The target is a Streptomyces protein from peptidase inhibitor family I36: MQVVRTFMGRAAALAAAAGAAVVLAGSPASASVGGFWSTTCNYGRGCLTLANGSGQGGPVWNLDGCGAGDVQDYFRSGQAHGNRVRVTYVNNTWDEIAPWTSRPLDGNNLAVWVYVYC

The starting design is a 71-residue helical minibinder: SEEQMREAIRRLEERIRRNPKFSAAEIERFEQWKERHKGRGPRKDLIFVLAYLLLKDPDDPEARAQLAAAQ

Predicted structure:
């Protein structure tokens, strides 16, 4: 599935810029961070939990990889195991999840970009 | 109003489904998103749909203005 490429194309810089459109530019198309839906946050992974609803394995997006990745969801909380995670929202604000912590996220703001520090 | 936002969402969804720049896989992802995001309320849905449309038309001034207003 090439959705990551579609979001990011080479328009990753747009995702960081002010305009609303950058939000979905979704990745520098070849972003390395993907993930999977689960009912749990698997050991060692950064995880983002949907504010509402569920993906096809559960409401928890388990991040896979380092660096930039695309999302397009509303998340109410996040858990970082060993790696700091930044979640960037459509309005160019962001939250960070410190290593070995869990915290609430802004479930009223569309998350469009994640960065996993490895 | 909520009903006005729902009407706007329906029109934007139709634009997405009929926009040839979206592949079949991208349309499927959009539909999976709708399934995943039930119960969220129309403002959040409007923001998502506008943001998704802008993936293929990032310079659309009306959509950009609507997204900024909805935030």

The site on the target is mostly loops. One stretch runs from Val71 through Gln72 and the acidic Asp73 to Tyr74. Others supply Asn52 to Gly55, Gly107 and Asn108, and nonpolar side chains such as Val90 and Leu110, while Trp37 and Leu50 sit on strands. The binder meets this surface mainly with helices 2 and 3 and the loop between them, plus a little of helix 4 and its tail.

Each round edits the current lead, meaning the best design so far, and is judged against it. All structures and outcomes here reflect how a structure prediction model sees the interface, and none is a laboratory measurement.

## Round 1: Ala25, Arg43 and Leu67

The binder takes three edits: Ala25 to Ile in helix 2, Arg43 to Leu in helix 3 and Leu67 to His in helix 4. Only Leu67 has a steady partner, the target's Val90.

The set is predicted to be severely damaging, leaving no reliable placement for the binder. A polar histidine may suit Val90 poorly, but the other edits could equally have disturbed the binder's own helices.

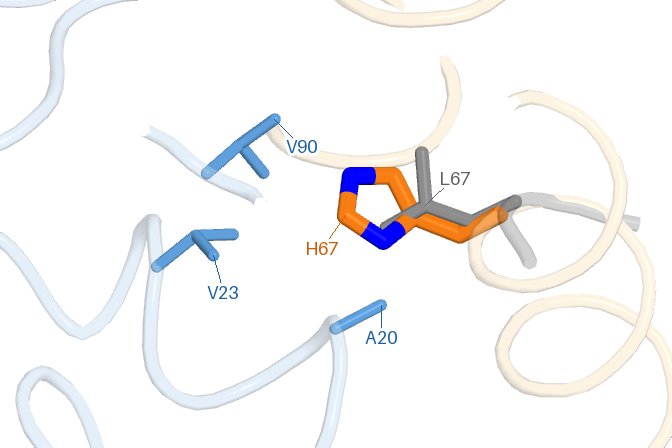
Leu67 to His, overlaid on the earlier pose near target Ala20, Val23 and Val90, with the old side chain gray, the new one orange and target residues blue. These views use one predicted model apiece and draw its polar contacts as dashes; the text follows the consensus of the predictions, so the two can differ.

## Round 2: Arg18, Trp33 and Tyr52

Arg18 goes to Ser in helix 1, Trp33 to Lys in helix 2 and Tyr52 to Phe in helix 3. Arg18 has no regular contact, Trp33 grazes target Gln72 and Asp73, and Tyr52 rests against Gln72.

This combination is predicted to be advantageous, and all three edits enter the current lead. Ser18 stays off the target, Lys33 brushes the same pair, and Phe52 only skims Gln72. The pose shifts: binder Arg40 gains hydrogen bonds to target Asn52 and the Gly107 backbone, while binder Lys44 loses one to Asn108. Lysine near the acidic Asp73 is plausible chemistry, but no single edit can take the credit.

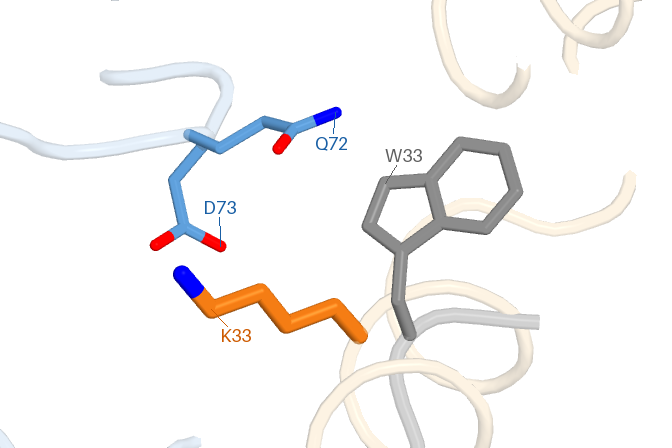
Trp33 to Lys beside target Gln72 and Asp73, with the old binder overlaid on the new pose.

## Round 3: Phe48

Phe48 to Met changes a helix 3 residue that lies against target Gln72 and Leu110 and hydrogen-bonds to Gln72 through its backbone.

The edit is predicted to be highly damaging, and no convincing pose remains. Methionine is also hydrophobic, so the flat, rigid shape of the ring may be what matters.

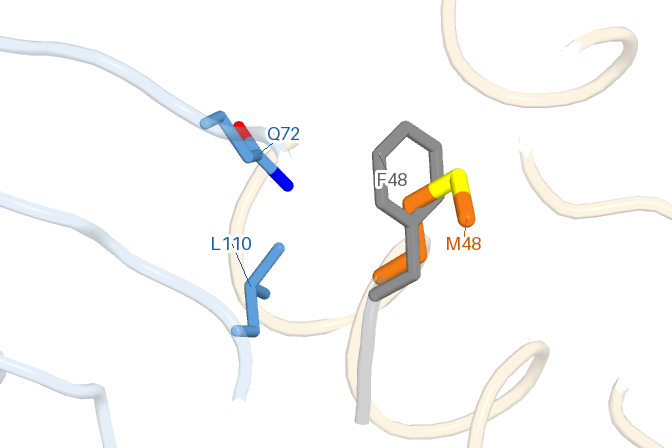
Phe48 to Met, overlaid on the earlier pose beside target Gln72 and Leu110.

## Round 4: Phe48 again

Next comes Phe48 to Ile, at the same spot against target Gln72 and Leu110.

Heavy damage is predicted here too, with no trustworthy complex. Isoleucine is shorter and branches near the backbone, so it probably cannot cover the surface as the ring does.

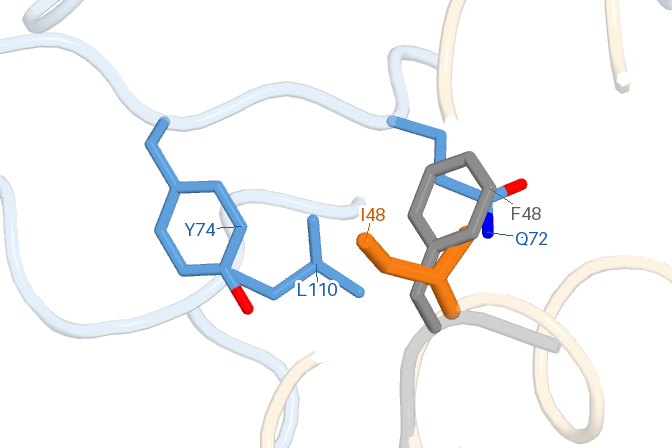
Phe48 to Ile, overlaid on the earlier pose near target Gln72, Tyr74 and Leu110.

## Round 5: Arg36, Ile47 and Ala51

Arg36 goes to His, Ile47 to Asn and Ala51 to Gln. Arg36, in helix 2, forms a salt bridge with target Asp73 and leans on Leu50 and Ser54. In helix 3, Ile47 lightly touches target Val90 and Leu110, and Ala51 grazes Gln72 and Leu110.

Together they are predicted to be very damaging, and the binder finds no dependable position. Histidine lacks arginine's reach and steady charge, and two polar groups now replace nonpolar ones near Leu110. Either could be responsible.

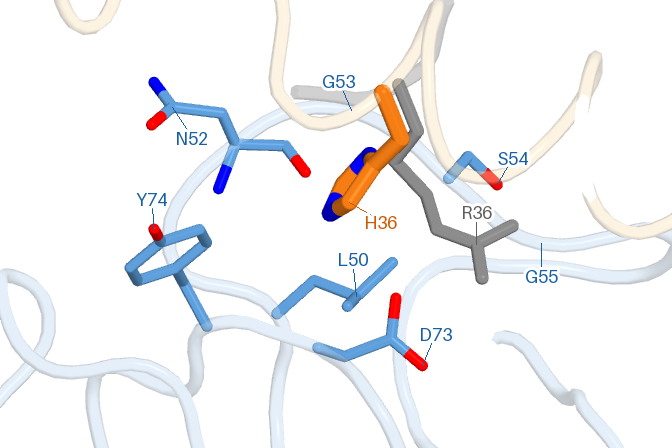
Arg36 to His, overlaid on the earlier pose among target Leu50, Ser54 and Asp73.

## Round 6: Arg40, Phe48 and Gln71

The edits are Arg40 to Leu, Phe48 to Val and Gln71 to Phe. Arg40, in the loop after helix 2, contacts target Asn52, Tyr74 and Gly107. Phe48 covers Gln72 and Leu110, and the binder's terminal Gln71 sits on Val90 and Asn91, hydrogen-bonding to the latter's backbone.

The trio is predicted to be damaging. In a shifted pose, Leu40 meets target Asn52, Val48 meets Tyr74 and Leu110, and Phe71 stays on Val90 and Asn91. The edited positions all give up hydrogen bonds. Losing the Phe48 ring is a reasonable suspect, though the result is milder than with Met or Ile alone.

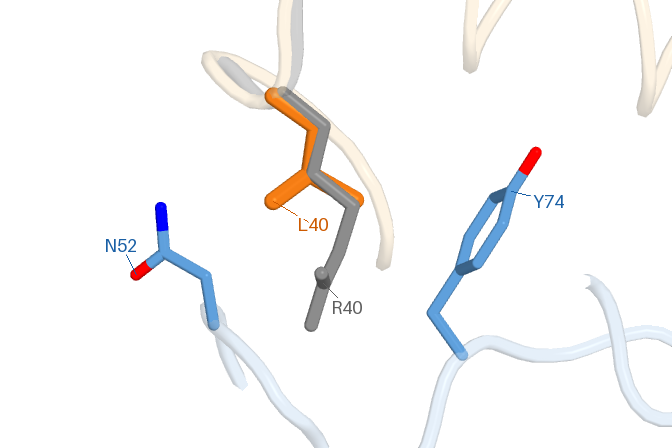
Arg40 to Leu beside target Asn52 and Tyr74, with the old binder overlaid on the new pose.

## Round 7: Arg40

Arg40 to Ile replaces the loop residue that lies on target Tyr74 and hydrogen-bonds to Asn52 and the Gly107 backbone.

This edit is predicted to be advantageous and joins the current lead. Ile40 nestles against Asn52 and Tyr74. As the pose adjusts, binder Lys44 picks up hydrogen bonds to the Gly107 backbone and Asn108, although binder His37 stops packing on Asp73 and Tyr74. A compact hydrophobe may cover the tyrosine while leaving the nearby polar groups to Lys44.

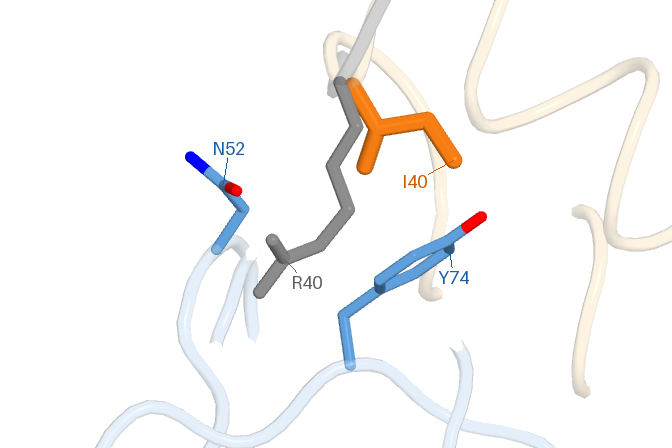
Arg40 to Ile beside target Asn52 and Tyr74, with the old binder overlaid on the new pose.

## Round 8: Lys44

Lys44 to Ile alters a well-connected helix 3 residue. Its backbone hydrogen-bonds to target Tyr74, and its side chain lies along Tyr74 and Asn108, bonding to Asn108 and the Gly107 backbone.

The swap is predicted to be strongly damaging, with no credible pose. Isoleucine has no amine to donate those side-chain bonds, and its branched shape may also fit badly.

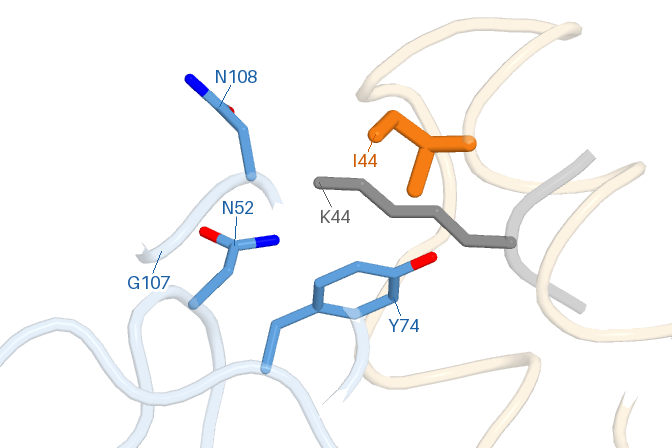
Lys44 to Ile near target Asn52, Tyr74, Gly107 and Asn108.

## Round 9: Ile47, Phe52 and Gln71

Ile47 goes to Trp, Phe52 to Ser and Gln71 to Asn. Ile47 rests on target Leu110, Phe52 skims Gln72, and Gln71 now just brushes Val90 and Asn91.

The prediction is very damaging. The binder moves, Ser52 hydrogen-bonds to target Gln72, and Asn71 drifts toward Ala17. Trp47 makes only glancing contact with Tyr74, Val90 and Leu110, while binder Phe48 loses Leu110 and Arg36 loses Leu50. Tryptophan may be too bulky here, though its effect is not isolated.

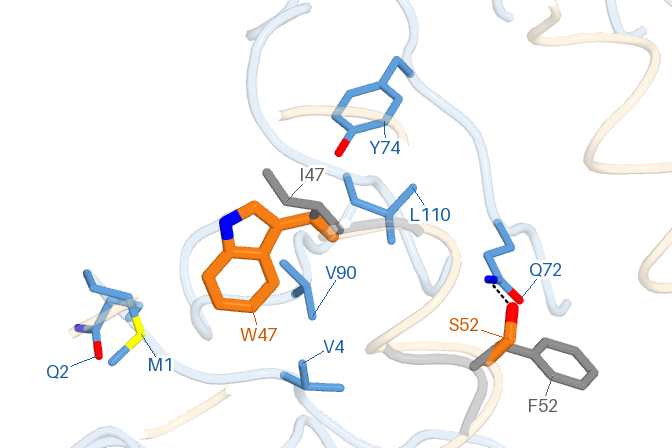
Ile47 to Trp and Phe52 to Ser near target Gln72, Tyr74, Val90 and Leu110.

## Round 10: Gln71

Gln71 to Phe is tried alone, at the binder's last residue, which lightly touches target Val90 and Asn91.

It is predicted to be damaging. The pose shifts and the ring settles against target Val22, Val90 and Asn91. That added packing does not explain the decline, but it shows that more contact need not mean a better design.

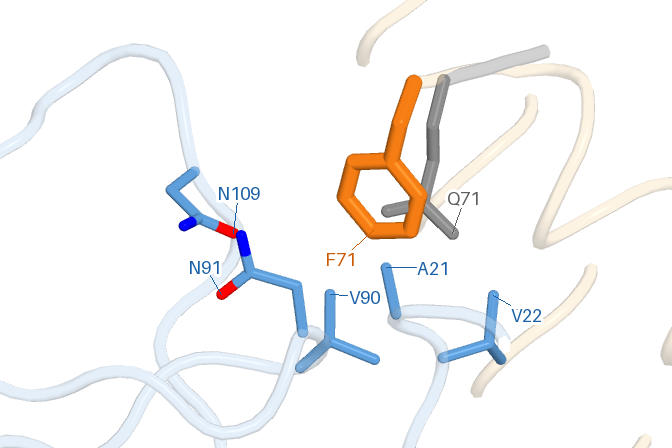
Gln71 to Phe near target Val22, Val90 and Asn91.

## Round 11: Lys44, Arg64 and Leu67

Lys44 goes to Ala, along with Arg64 to Ile and Leu67 to Trp in helix 4. Lys44 engages target Tyr74, Gly107 and Asn108, Arg64 has no steady partner, and Leu67 sits on Val90.

These edits are predicted to be severely damaging. In the altered pose, Ala44 keeps Tyr74 but loses Gly107 and Asn108. Ile64 remains free of the target and Trp67 stays on Val90, while binder Phe48 leaves Leu110. The missing lysine bonds probably contribute.

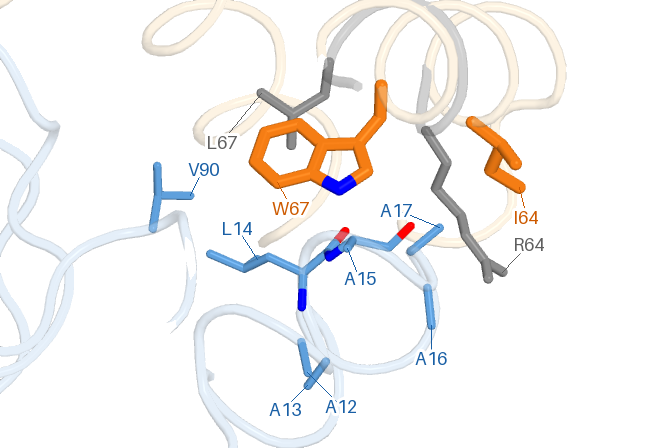
Leu67 to Trp and Arg64 to Ile, with target Val90 and Ala12 through Ala17.

## Round 12: His37, Lys44 and Arg64

His37 goes to Gln, Lys44 to Asn and Arg64 to Lys. His37, in helix 2, hydrogen-bonds to target Asp73. Lys44 spans Tyr74, Gly107 and Asn108, and Arg64 makes no lasting contact.

Again the combination is predicted to be highly damaging. The pose moves, Gln37 trades the Asp73 bond for contact with target Tyr74, and Lys64 finds no partner. Asn44 holds only Tyr74, apparently too short to stand in for lysine. With polar links lost at both 37 and 44, the blame cannot be divided.

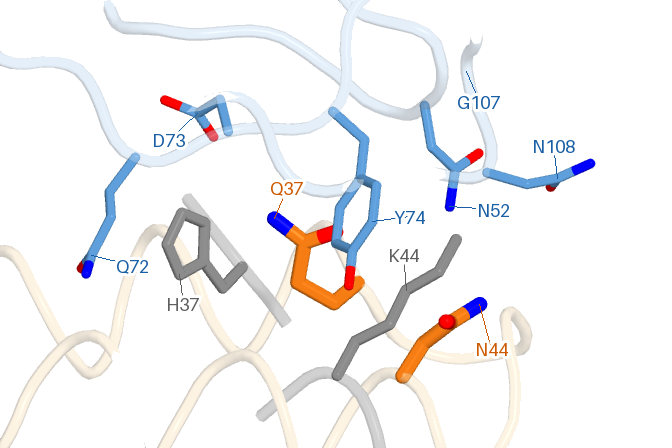
Lys44 to Asn and His37 to Gln near target Asp73, Tyr74, Gly107 and Asn108.

## Round 13: Lys44 alone

Lys44 to Ala, now by itself, trims the side chain that reaches past target Tyr74 to Gly107 and Asn108.

The edit is predicted to be damaging, though less so than round 11. Ala44 retains its backbone bond and packing with Tyr74, but the Gly107 and Asn108 contacts vanish and binder Phe48 slips off Leu110. This suggests that lysine's tip matters, and that the helix 4 edits added to the earlier loss.

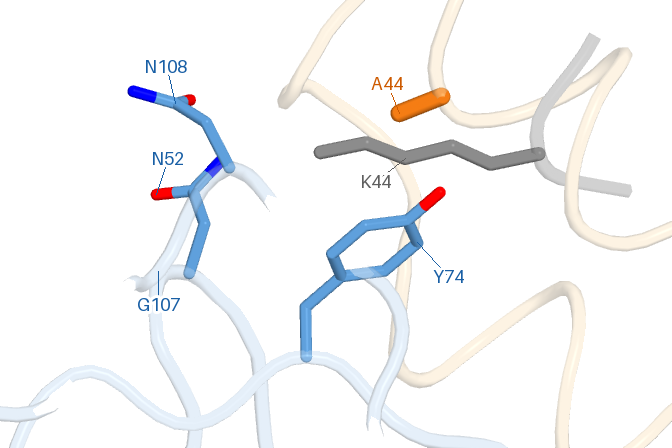
Lys44 to Ala near target Asn52, Tyr74, Gly107 and Asn108.

## Round 14: Lys33

Lys33 to Glu reverses a charge in helix 2. In the current lead, this lysine lies against target Gln72 and hydrogen-bonds to the backbone of target Val71.

The reversal is predicted to be very damaging. Glu33 scarcely reaches Gln72, the pose shifts, and binder Phe48 loses Leu110. Glutamate cannot donate a bond to a backbone carbonyl, and the target's nearby Asp70 and Asp73 probably repel it.

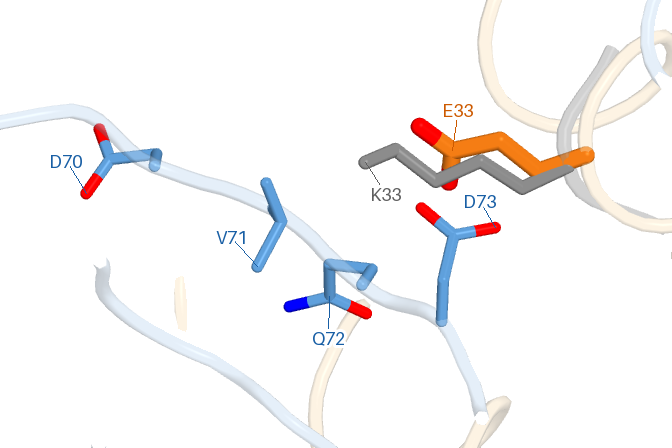
Lys33 to Glu beside target Asp70, Val71, Gln72 and Asp73.

## Round 15: Ala51

Ala51 to Phe enlarges a helix 3 residue that faintly touches target Leu24, Gln72, Val90 and Leu110.

The edit is predicted to be tolerated, with no clear gain, so the current lead stands. In a shifted pose, Phe51 presses on target Val3, Gln72, Val90, Leu110 and Val112, while binder Phe48 lets go of Leu110. The new ring may simply take over packing from its neighbor.

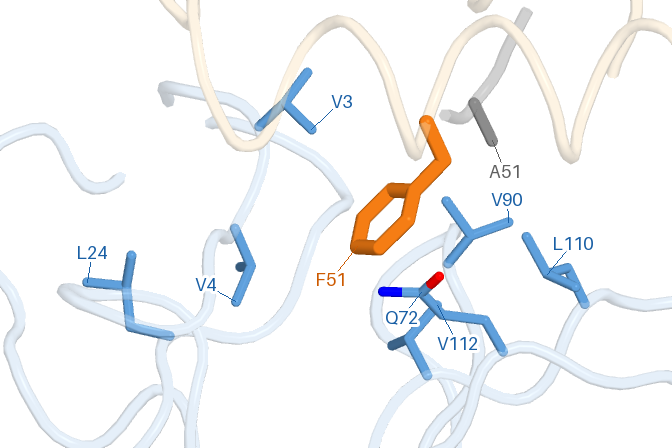
Ala51 to Phe among target Val3, Gln72, Val90, Leu110 and Val112.

## Round 16: Phe48 once more

Phe48 to Glu puts an acid in place of the ring lying on target Gln72 and Leu110.

This is predicted to be strongly damaging. The binder repositions, and Glu48 ends up close to the target's Asp73. Lost packing and repulsion between like charges probably outweigh the new hydrogen bonds from binder Lys33 and Ala51 to Gln72.

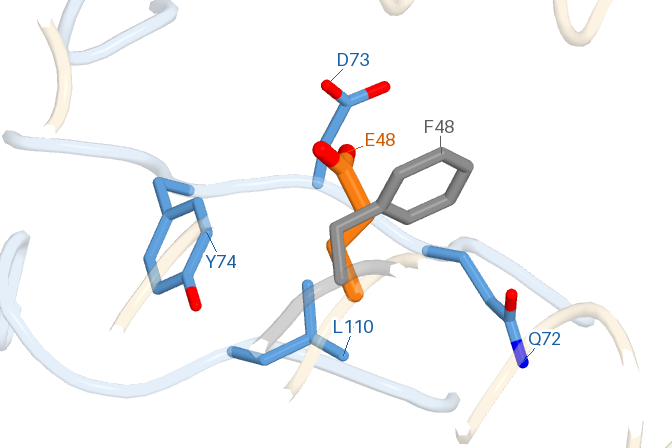
Phe48 to Glu near target Gln72, Asp73, Tyr74 and Leu110.

## Round 17: Lys44, Leu54 and Leu67

Lys44 goes to Arg, Leu54 to Met and Leu67 to Ile. Lys44 links target Tyr74, Gly107 and Asn108. Leu54, in helix 3, grazes Leu24, and Leu67 rests on Val90.

Though each edit is conservative, together they are predicted to be severely damaging, and no reliable pose emerges. Arginine's broad tip may not fit where lysine's amine does, but the other edits cannot be excluded.

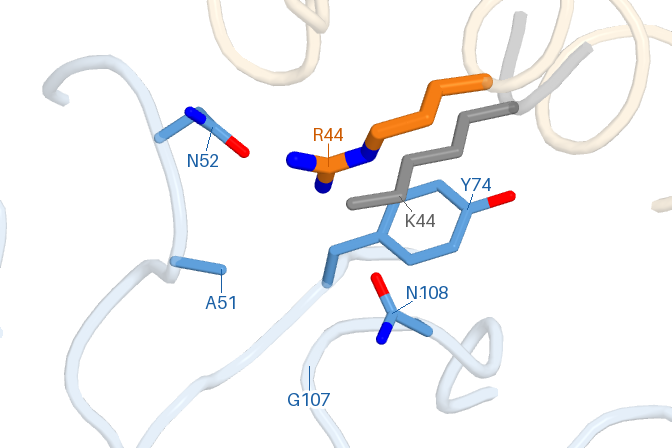
Lys44 to Arg, overlaid on the earlier pose near target Tyr74, Gly107 and Asn108.

## Round 18: Lys33, Arg36 and Leu54

The edits are Lys33 to Met, Arg36 to Lys and Leu54 to Lys. Lys33 contacts target Val71 and Gln72. Arg36 pairs with Asp73 and lies against Trp37, Leu50 and Ser54, while binder Leu54 brushes Leu24.

The set is predicted to be highly damaging, and the binder cannot be placed with confidence. Methionine forfeits the bond to Val71, lysine lacks arginine's flat packing surface, and position 54 gains a charge beside a leucine. Any of these could contribute.

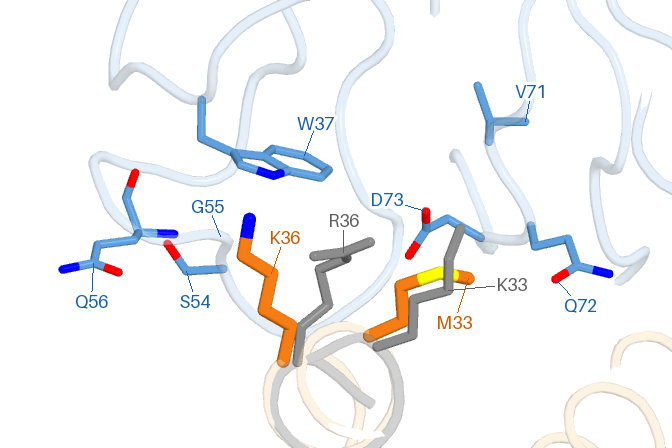
Arg36 to Lys and Lys33 to Met, overlaid on the earlier pose near target Trp37, Ser54, Val71, Gln72 and Asp73.

## Round 19: Ala51 again

Ala51 to Thr adds a small branched side chain where alanine skims target Leu24, Gln72, Val90 and Leu110.

The edit is predicted to be tolerated, leaving the current lead unchanged. Thr51 rests on Leu110 as binder Phe48 loses that contact, and binder Lys33 gains a hydrogen bond to Gln72. As with phenylalanine, packing seems to be redistributed without benefit.

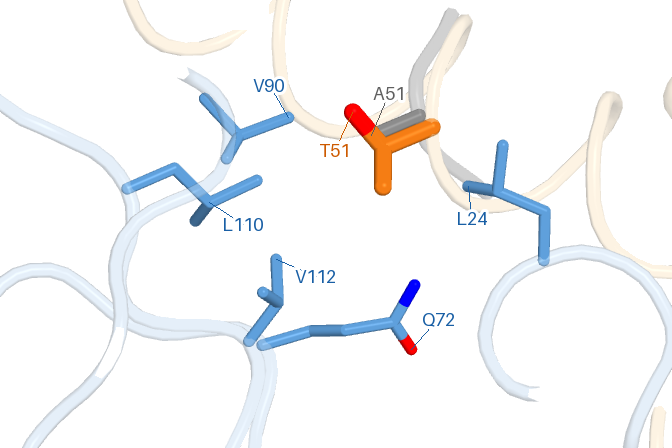
Ala51 to Thr near target Leu24, Gln72, Val90, Leu110 and Val112.

## What this target wants

The best design overall is the one from round 7: SEEQMREAIRRLEERIRSNPKFSAAEIERFEQKKERHKGIGPRKDLIFVLAFLLLKDPDDPEARAQLAAAQ

It carries Arg18 to Ser, Trp33 to Lys, Arg40 to Ile and Tyr52 to Phe. Its interface is modelled with confidence, and it is predicted to be far better than the start.

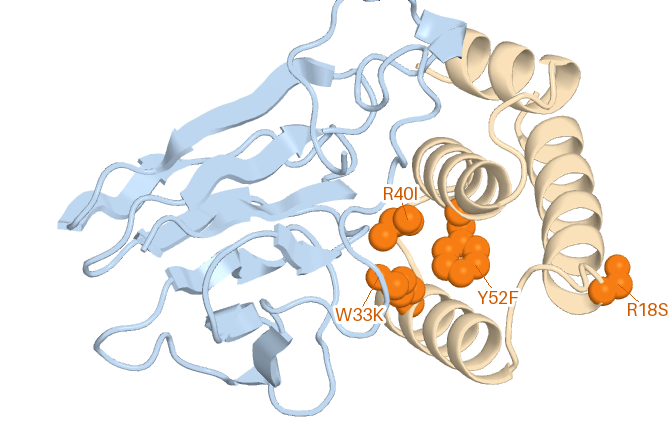
The final complex, with the target pale blue, the binder pale orange and side chains that differ from the start as orange spheres.

The predictions favor positive charge and hydrogen-bond donors facing the target's Val71 to Asp73 stretch. The binder supplies Lys33 for the Val71 backbone, Arg36 for the Asp73 salt bridge and His37 for a hydrogen bond to Asp73, though the last two were only edited alongside other residues. Around target Tyr74, they favor a compact isoleucine at binder position 40 and a lysine at 44 that reaches Gly107 and Asn108.

On the nonpolar side, they favor the Phe48 ring against target Gln72 and Leu110. Binder Ile47 on Leu110 and Leu67 on Val90 complete this packing, again on evidence from combined edits only. Binder position 51 is more forgiving, accepting Ala, Thr or Phe.

The predictions argue against acids at binder positions 33 and 48, near the target's Asp73, and against replacing Phe48 or shortening Lys44. Extra hydrophobic bulk brings no reward in itself: phenylalanine makes little difference at position 51 and is predicted to be damaging at the binder's tail.